# Side-chain changes in a minibinder against a Burkholderiaceae universal stress protein

The target is a universal stress protein from Burkholderiaceae.

Target sequence: MYKQILIALDGSKTSERVLNEAVKMARLTGGKIQAVYVVDKTPLFSYAGYYDPIALVDALRKDGRITLEKAEAACRQAGVACDAEMVETERLNEDVATTLQHCAERLGADLVILGTHGRRGVRRIVLGSVAERFVRFAQCPVLLVRGTEPEQAEQR

Starting binder sequence: GPVSWQTFALIFDLDGEEVTLLVPLPVDEDPVAEWRRRLGEHRFRVLAIERRDPDADIELLRAYDADGNEIDPADLDPQ

This is the structural model for those sequences.
């Protein structure tokens, strides 16, 4: 159980915590980590007068490469099998959550690990927009890891 | 036709970090049995939370301790 563990990384401190918990789960289950960075091109499809859309996408791709290289190194140091992949959102009816769903299906993921925004006074889990959409459509278990980012900070 | 689905939440400690595992199940499935199948003998703090609003945050509606006794979700706040 939990042999194909998908994680979504975006270079944030929250995604570093997600990676740490994924390593723990992979050790517990003998599973493999599938690390995915999604290049979100959705703003370009909506075209709103970006100054340089090519530079924006190139910056996201560079961030993705750095993020995935760090994840692979962390998995290697922990002795956990890991594949890393960069995917990009497609036009029309695709966003980050839908792209992650397609990755999970293609890779045969039996666990997806995502970060959350945290808490409220009564114990309530605050999901980000990507996690909220993904959980709605998820057909496999999802492990939520508490993030350290302030509630008022916007997710990118 | 398709079976009605809901999400159960399992809150447990993973080597010093509290994590929440969301499991999609048909509404007539037993979440305690599902926990044992997936995580064996790992202890949990909270079993069974029903998601109420698909456009909102996950909300703790009901909670059970490790012995299966229903507890108030408000009592789950740390210390």
């Amino acid at each position: 159980m939990y042999k194909q563990i998908l994680i979504a990384l975006d270079g944030s401190k929250t995604s570093e915590r997600v990676l740490n918990e994924a390593v723990k789960m992979a050790r517990l289950t003998g599973g493999k980590i599938q690390a995915v960075y999604v290049v979100d091109k959705t703003p370009l499809f909506s075209y709103a007068g970006y100054y340089d859309p090519i530079a924006l996408v190139d910056a996201l791709r560079k961030d993705g490469r750095i993020t995935l290289e760090k994840a692979e190194a962390a998995c290697r140091q922990a002795g956990v099998a890991c594949d890393a992949e960069m995917v990009e959102t497609e036009r029309l009816n695709e966003d980050v959550a839908t792209t992650l769903q397609h990755c999970a299906e293609r890779l045969g993921a039996d666990l997806v690990i995502l970060g959350t925004h945290g808490r409220r006074g009564v114990r309530r889990i605050v999901l980000g927009s990507v996690a909220e959409r993904f959980v709605r459509f998820a057909q496999c278990p999802v492990l939520l890891v508490r993030g350290t980012e302030p509630e008022q900070a916007e997710q990118r | 036709g398709p079976v009605s689905w809901q999400t159960f939440a399992l809150i447990f400690d993973l080597d010093g970090e509290e994590v929440t595992l969301l499991v999609p199940l048909p509404v007539d499935e037993d979440p305690v049995a599902e926990w044992r199948r997936r995580l064996g003998e790992h202890r949990f703090r909270v079993l069974a939370i029903e998601r109420r609003d698909p456009d909102a945050d996950i909300e703790l509606l009901r909670a059970y301790d490790a012995d299966g006794n229903e507890i108030d979700p408000a009592d789950l706040d740390p210390q």

All structures and binding effects described here are computed, and experiments might show something different.

## D15W

The binder change D15W is predicted to weaken binding relative to the starting design, which serves as the first baseline. D15 sits in a loop, where it rests against target K24 and forms a backbone hydrogen bond to it. With tryptophan there, the binder cannot be placed reliably on the target. A small acidic residue may suit a loop beside a lysine better than a bulky neutral ring does. The change is dropped.

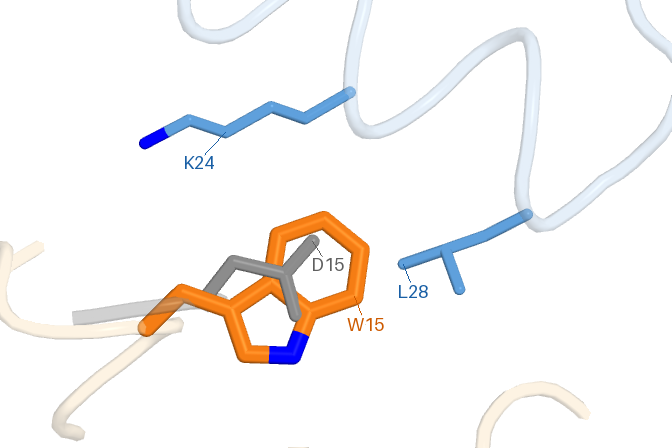
Binder change D15W is shown near target K24 and L28, with the old side chain in gray, the new one in orange and target residues in blue. In every panel, a dashed line is a polar contact in that particular model; a bond that most other predictions lack is treated as absent in the text.

## D15Y and H42M

The variant combining D15Y and H42M ranks lower than the baseline and is set aside. Binder Y15 keeps the backbone hydrogen bond and the packing with target K24, while M42, in the binder's first helix, lies against target L28 as the histidine does. These preserved contacts do not explain the loss, and neither change can be singled out.

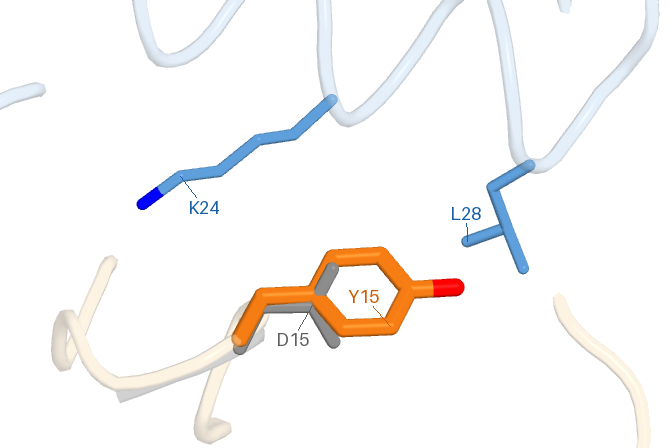
Binder change D15Y is shown with target K24 and L28.

## H42Y and D55N

Together, H42Y and D55N are expected to hurt binding greatly. In the baseline, binder H42 meets target L28, and the binder loop residue D55 only grazes target R136. The variant has no dependable docking arrangement. A larger ring at position 42 could crowd the interface, but its effect cannot be separated from the loss of charge at position 55. The baseline stays the same.

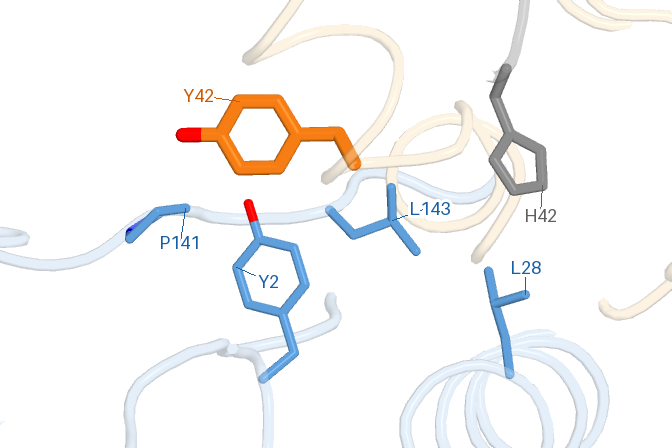
Binder change H42Y is shown with target Y2, L28, P141 and L143, with the variant overlaid on the earlier design's pose.

## L14M and D15H

Pairing L14M with D15H is computed to be unfavorable. L14, in the binder's first strand, contacts target K24 and M25 and, like its neighbor D15, makes a backbone hydrogen bond to that lysine. With both replaced, the binder's position becomes uncertain, and the pair is rejected. Every ring tried at position 15 accompanies a loss, which suggests a preference for aspartate, although methionine may also contribute here.

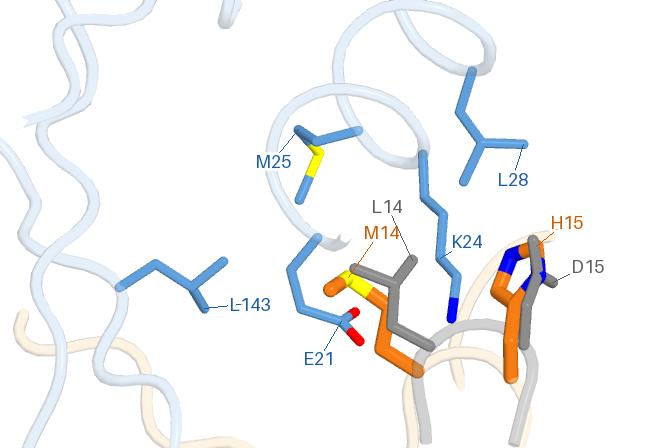
Binder changes L14M and D15H appear with target E21, K24, M25, L28 and L143.

## L22F

On its own, L22F is predicted to impair binding severely. L22 lies in the binder's second strand, where its backbone hydrogen-bonds to that of target V142 and its side chain nestles against target V135 and L144. The phenylalanine variant yields no trustworthy complex and is discarded. Because strand pairing holds the backbone in place, there is probably little freedom to accommodate a larger, rigid side chain, even a hydrophobic one.

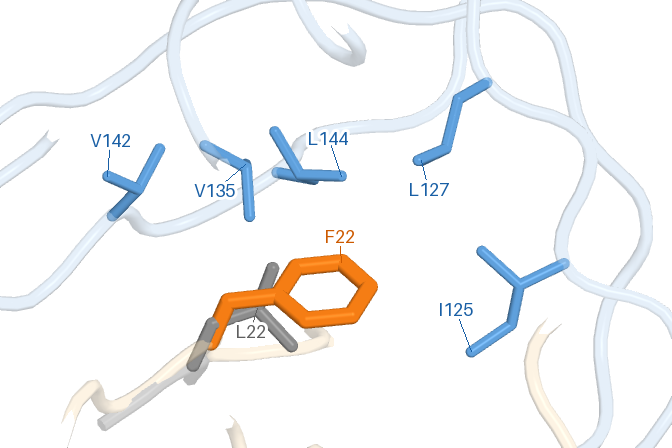
Binder change L22F is drawn among target I125, L127, V135, V142 and L144.

## L14Q

With L14Q, the design ranks lower than the baseline. Glutamine puts a polar amide where the binder's leucine meets target K24 and M25, and no clear binding position emerges. Methionine and the hydrocarbon stem of lysine both offer nonpolar surface, which plausibly favors leucine. L14 is retained.

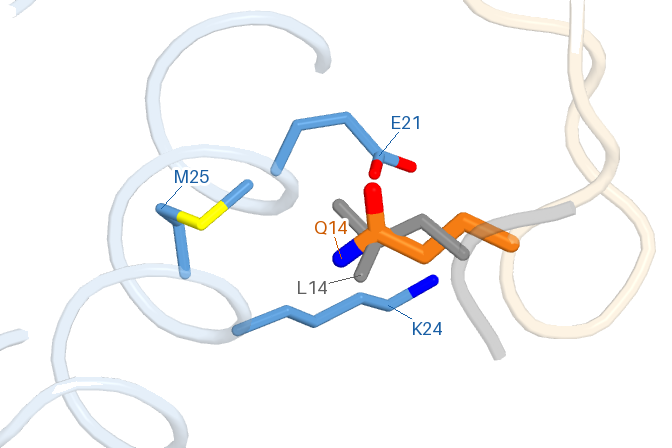
Binder change L14Q is shown beside target E21, K24 and M25.

## L22F and D57E

The combination of L22F and D57E is computed to be strongly unfavorable. Binder D57 is a loop residue with only glancing contact to target R120, R124, I125, V126 and L127, and glutamate lengthens it while keeping its charge. The variant cannot be docked with confidence and is not kept. L22F alone causes a large loss, so this result says little about D57E.

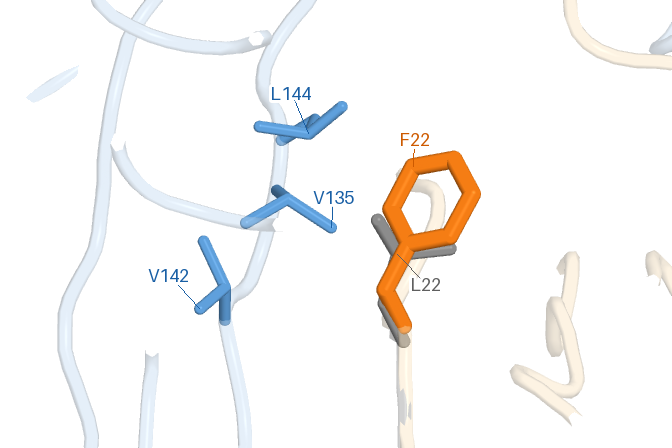
Binder change L22F appears with target V135, V142 and L144.

## L22F and D55N

A variant carrying L22F and D55N ranks far lower than the baseline. It neutralizes a binder residue on the fringe of target R136 and again replaces the leucine facing target V135 and L144. Its placement is unresolved, as with each phenylalanine variant at position 22, so L22F is the likely cause. The starting design remains the baseline.

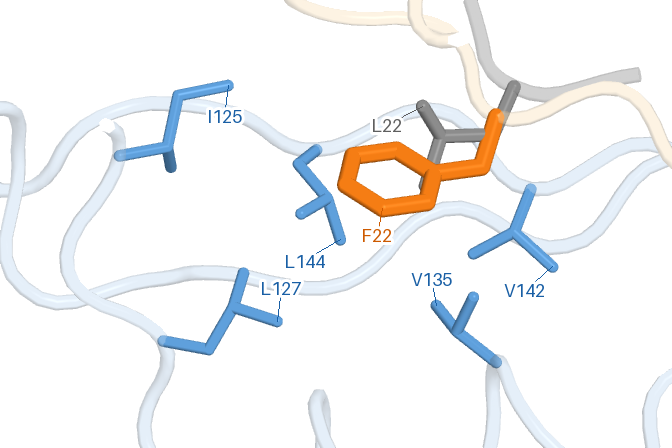
Binder change L22F is shown with target I125, L127, V135, V142 and L144.

## V46Y

The single change V46Y is predicted to strengthen binding greatly. Valine at this site in the binder's first helix makes no consistent contact with the target, whereas tyrosine reaches target Y2, M25 and L143. The long aromatic side chain appears to span a gap that valine cannot, anchoring the helix to a largely hydrophobic patch. The binder also adopts a different pose, so the gain may extend beyond these local contacts. This variant becomes the baseline.

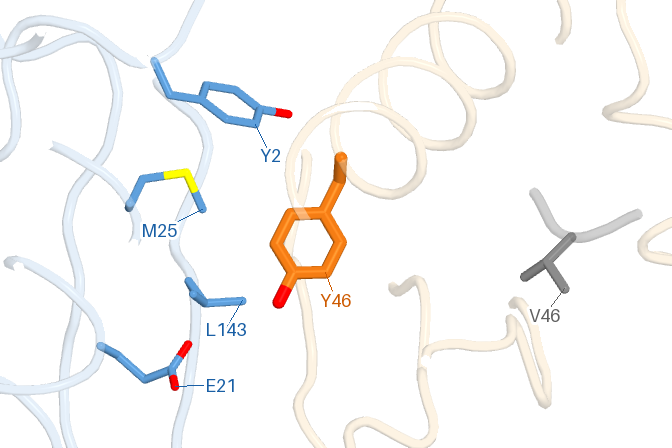
Binder change V46Y is shown with target Y2, E21, M25 and L143, with the old binder overlaid on the new pose.

## L14Q and R45N

Adding L14Q and R45N to the new baseline is predicted to weaken binding sharply. Before the changes, binder L14 only brushes target E21 and K24, while R45 in the binder's helix leans on target M1. Afterward, the complex is too uncertain to interpret. The earlier loss with L14Q alone makes it a plausible contributor, though that result comes from a different pose. The pair is not adopted.

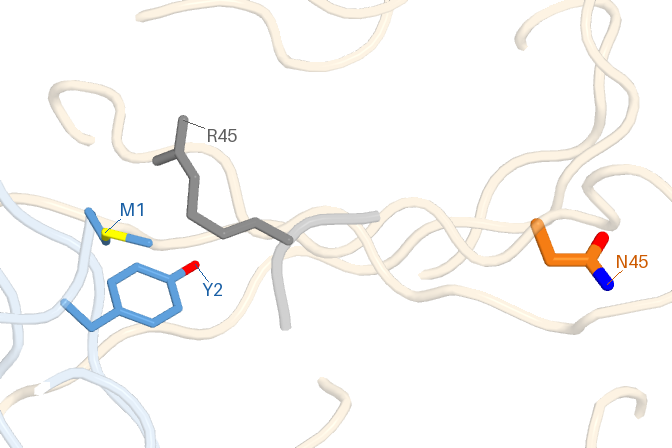
Binder change R45N is shown near target M1 and Y2, with the variant superimposed on the earlier design's pose.

## P26L

P26L is expected to hurt binding substantially. Neither proline nor leucine at this position in the binder's second strand has a persistent target contact, yet the binder docks differently. Direct contacts therefore offer no explanation. Proline restricts the backbone and may help shape the strand that pairs with the target. The baseline keeps P26.

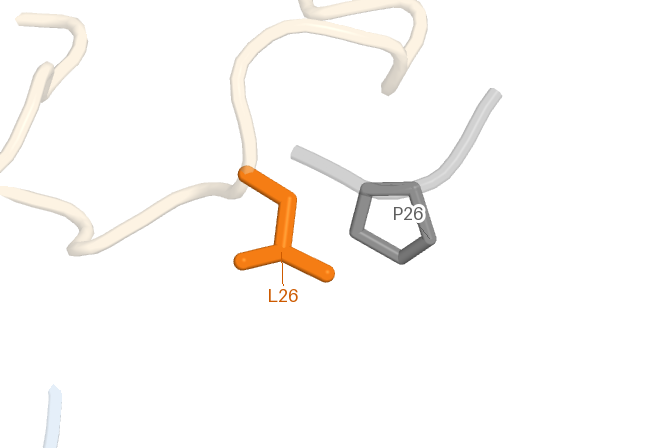
Binder change P26L is shown with the old binder overlaid on the new pose and no target residue near enough to draw.

## R45N and D55N

R45N and D55N together are predicted to improve binding. Binder N45 contacts target M1, as the arginine does, and position 55 has no stable target contact before or after. Elsewhere, binder D53 loses its packing and salt bridge with target K24, so the contacts do not account for the gain. Removing a positive charge near the target's amino terminus might help, but neither change is tested alone. Both join Y46 in the baseline.

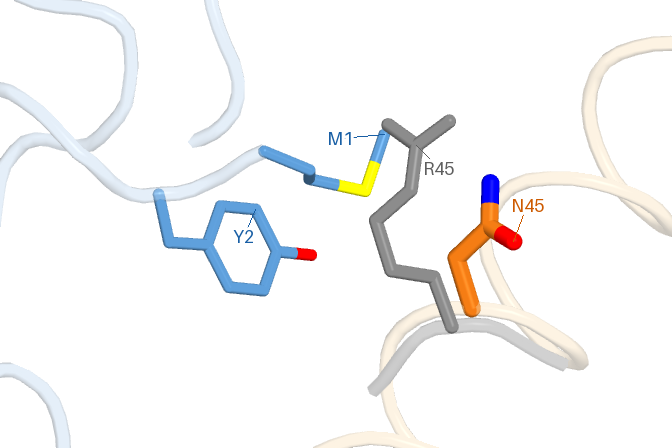
Binder change R45N is drawn beside target M1 and Y2.

## I11R and E50D

Introducing I11R with E50D is computed to be highly unfavorable. Binder I11, in the first strand, does not steadily engage the target, and binder E50, in the helix, makes only marginal contact with target M25 and L28. The variant lacks a well-defined binding mode and is dropped. The cost may lie in the binder's own structure, since isoleucine suits strands and aspartate supports helices less well than glutamate.

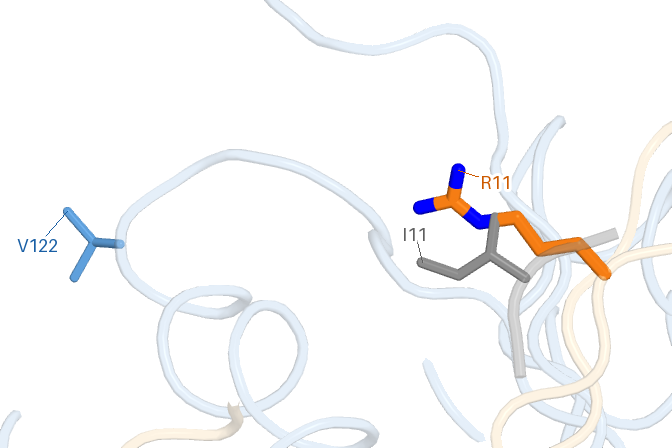
Binder change I11R is shown with target V122.

## L14R and R62P

The variant with L14R and R62P ranks far below the baseline. Binder L14 lightly touches target E21 and K24, while R62, in the binder's third strand, has no lasting target contact. No reliable complex is obtained, and both changes are discarded. Arginine could be repelled by target K24, and proline could disrupt the strand because it lacks a backbone amide hydrogen. Either or both may be responsible.

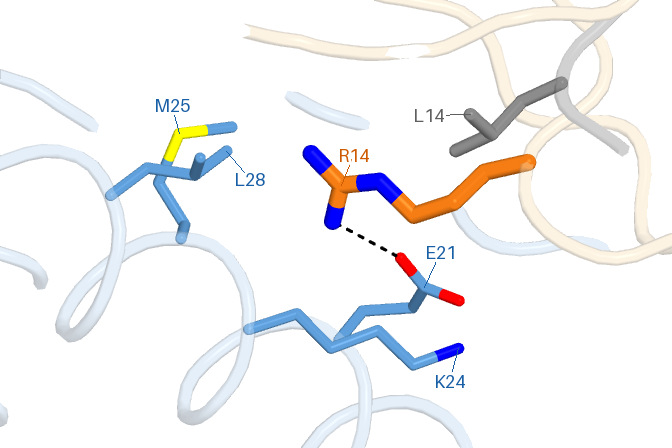
Binder change L14R appears with target E21, K24, M25 and L28.

## I11P and Y46V

Combining I11P with the reversion Y46V is predicted to impair binding greatly. The binder gives up the ring that contacts target Y2, M25 and L143, and its position on the target becomes unclear. This agrees with the earlier gain from tyrosine, although a proline in the first strand could be damaging in itself. The baseline is unchanged.

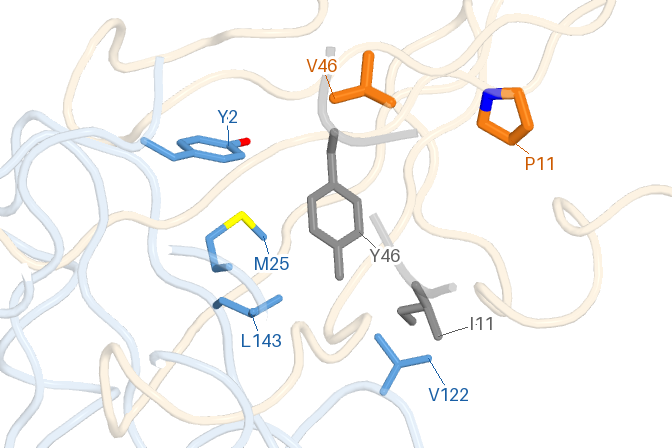
Binder changes Y46V and I11P are shown with target Y2, M25, V122 and L143, with the variant overlaid on the earlier design's pose.

## N45S and E50W

N45S with E50W is expected to hurt binding severely. Binder S45 no longer holds the contact with target M1, W50 meets target I125, and the pose shifts. Binder F12 gains contact with target L143, and binder L14 gains packing and a backbone hydrogen bond with target K24. However, binder Y46 loses target M25 and L143, and binder I49 loses target Y2. The new contacts apparently do not compensate for loosening the helix's hold, and the variant is rejected.

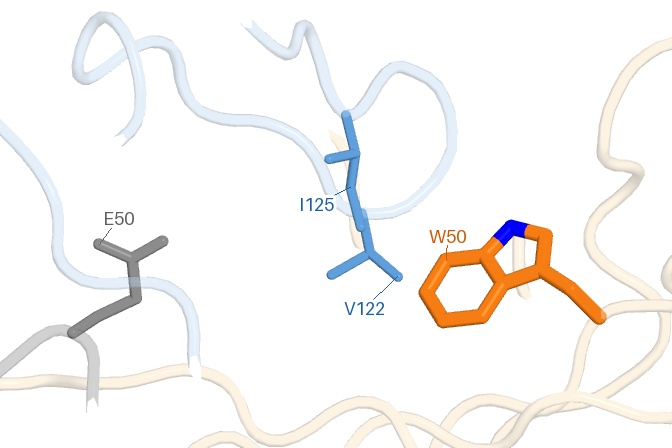
Binder change E50W is shown with target V122 and I125, with the old binder superimposed on the new pose.

## The design with R45N, V46Y and D55N

The best design overall carries R45N, V46Y and D55N. It ranks far higher than the starting design, and its interface is predicted with confidence.

Final binder sequence: GPVSWQTFALIFDLDGEEVTLLVPLPVDEDPVAEWRRRLGEHRFNYLAIERRDPNADIELLRAYDADGNEIDPADLDPQ

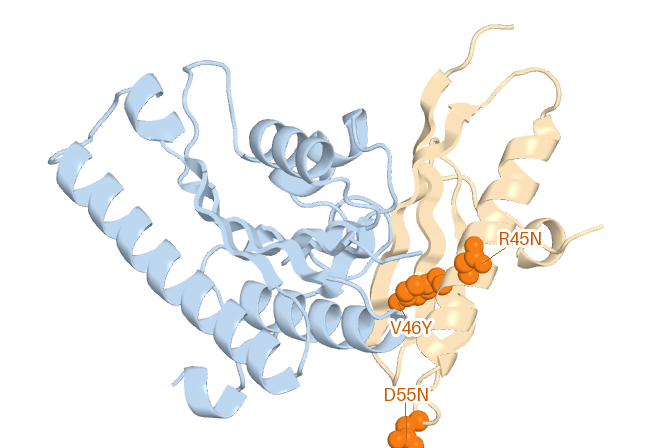
The whole final complex is shown with the target in pale blue, the binder in pale orange and the side chains that differ from the start as orange spheres.

The predictions favor a binder that holds this target with both a strand and a helix. Along the strand, binder T20 and L22 form backbone hydrogen bonds with target L144 and V142, respectively. The binder's nonpolar V19, L21, L22 and P24 cover target V135, A138 through P141, L143 and L144, while its acidic E17 forms a salt bridge with target R17. Of these binder positions, only 22 is varied, and it favors leucine over phenylalanine.

On the helix, the clearest preference is for tyrosine over valine at position 46, where the ring reaches target Y2, M25 and L143. The binder's hydrophobic I49 extends this patch against target M1, Y2, M25 and T29. Around it, binder H42 meets target P141, binder N45 meets target M1, and binder R52 hydrogen-bonds to the backbone of target L28.

The predictions also favor keeping binder L14, D15 and P26, although none is a main contact in the final complex. They argue against aromatic bulk at positions 15 and 22 and, less certainly because the changes come in pairs, against new prolines in strands or new contacts gained at the expense of those made by Y46.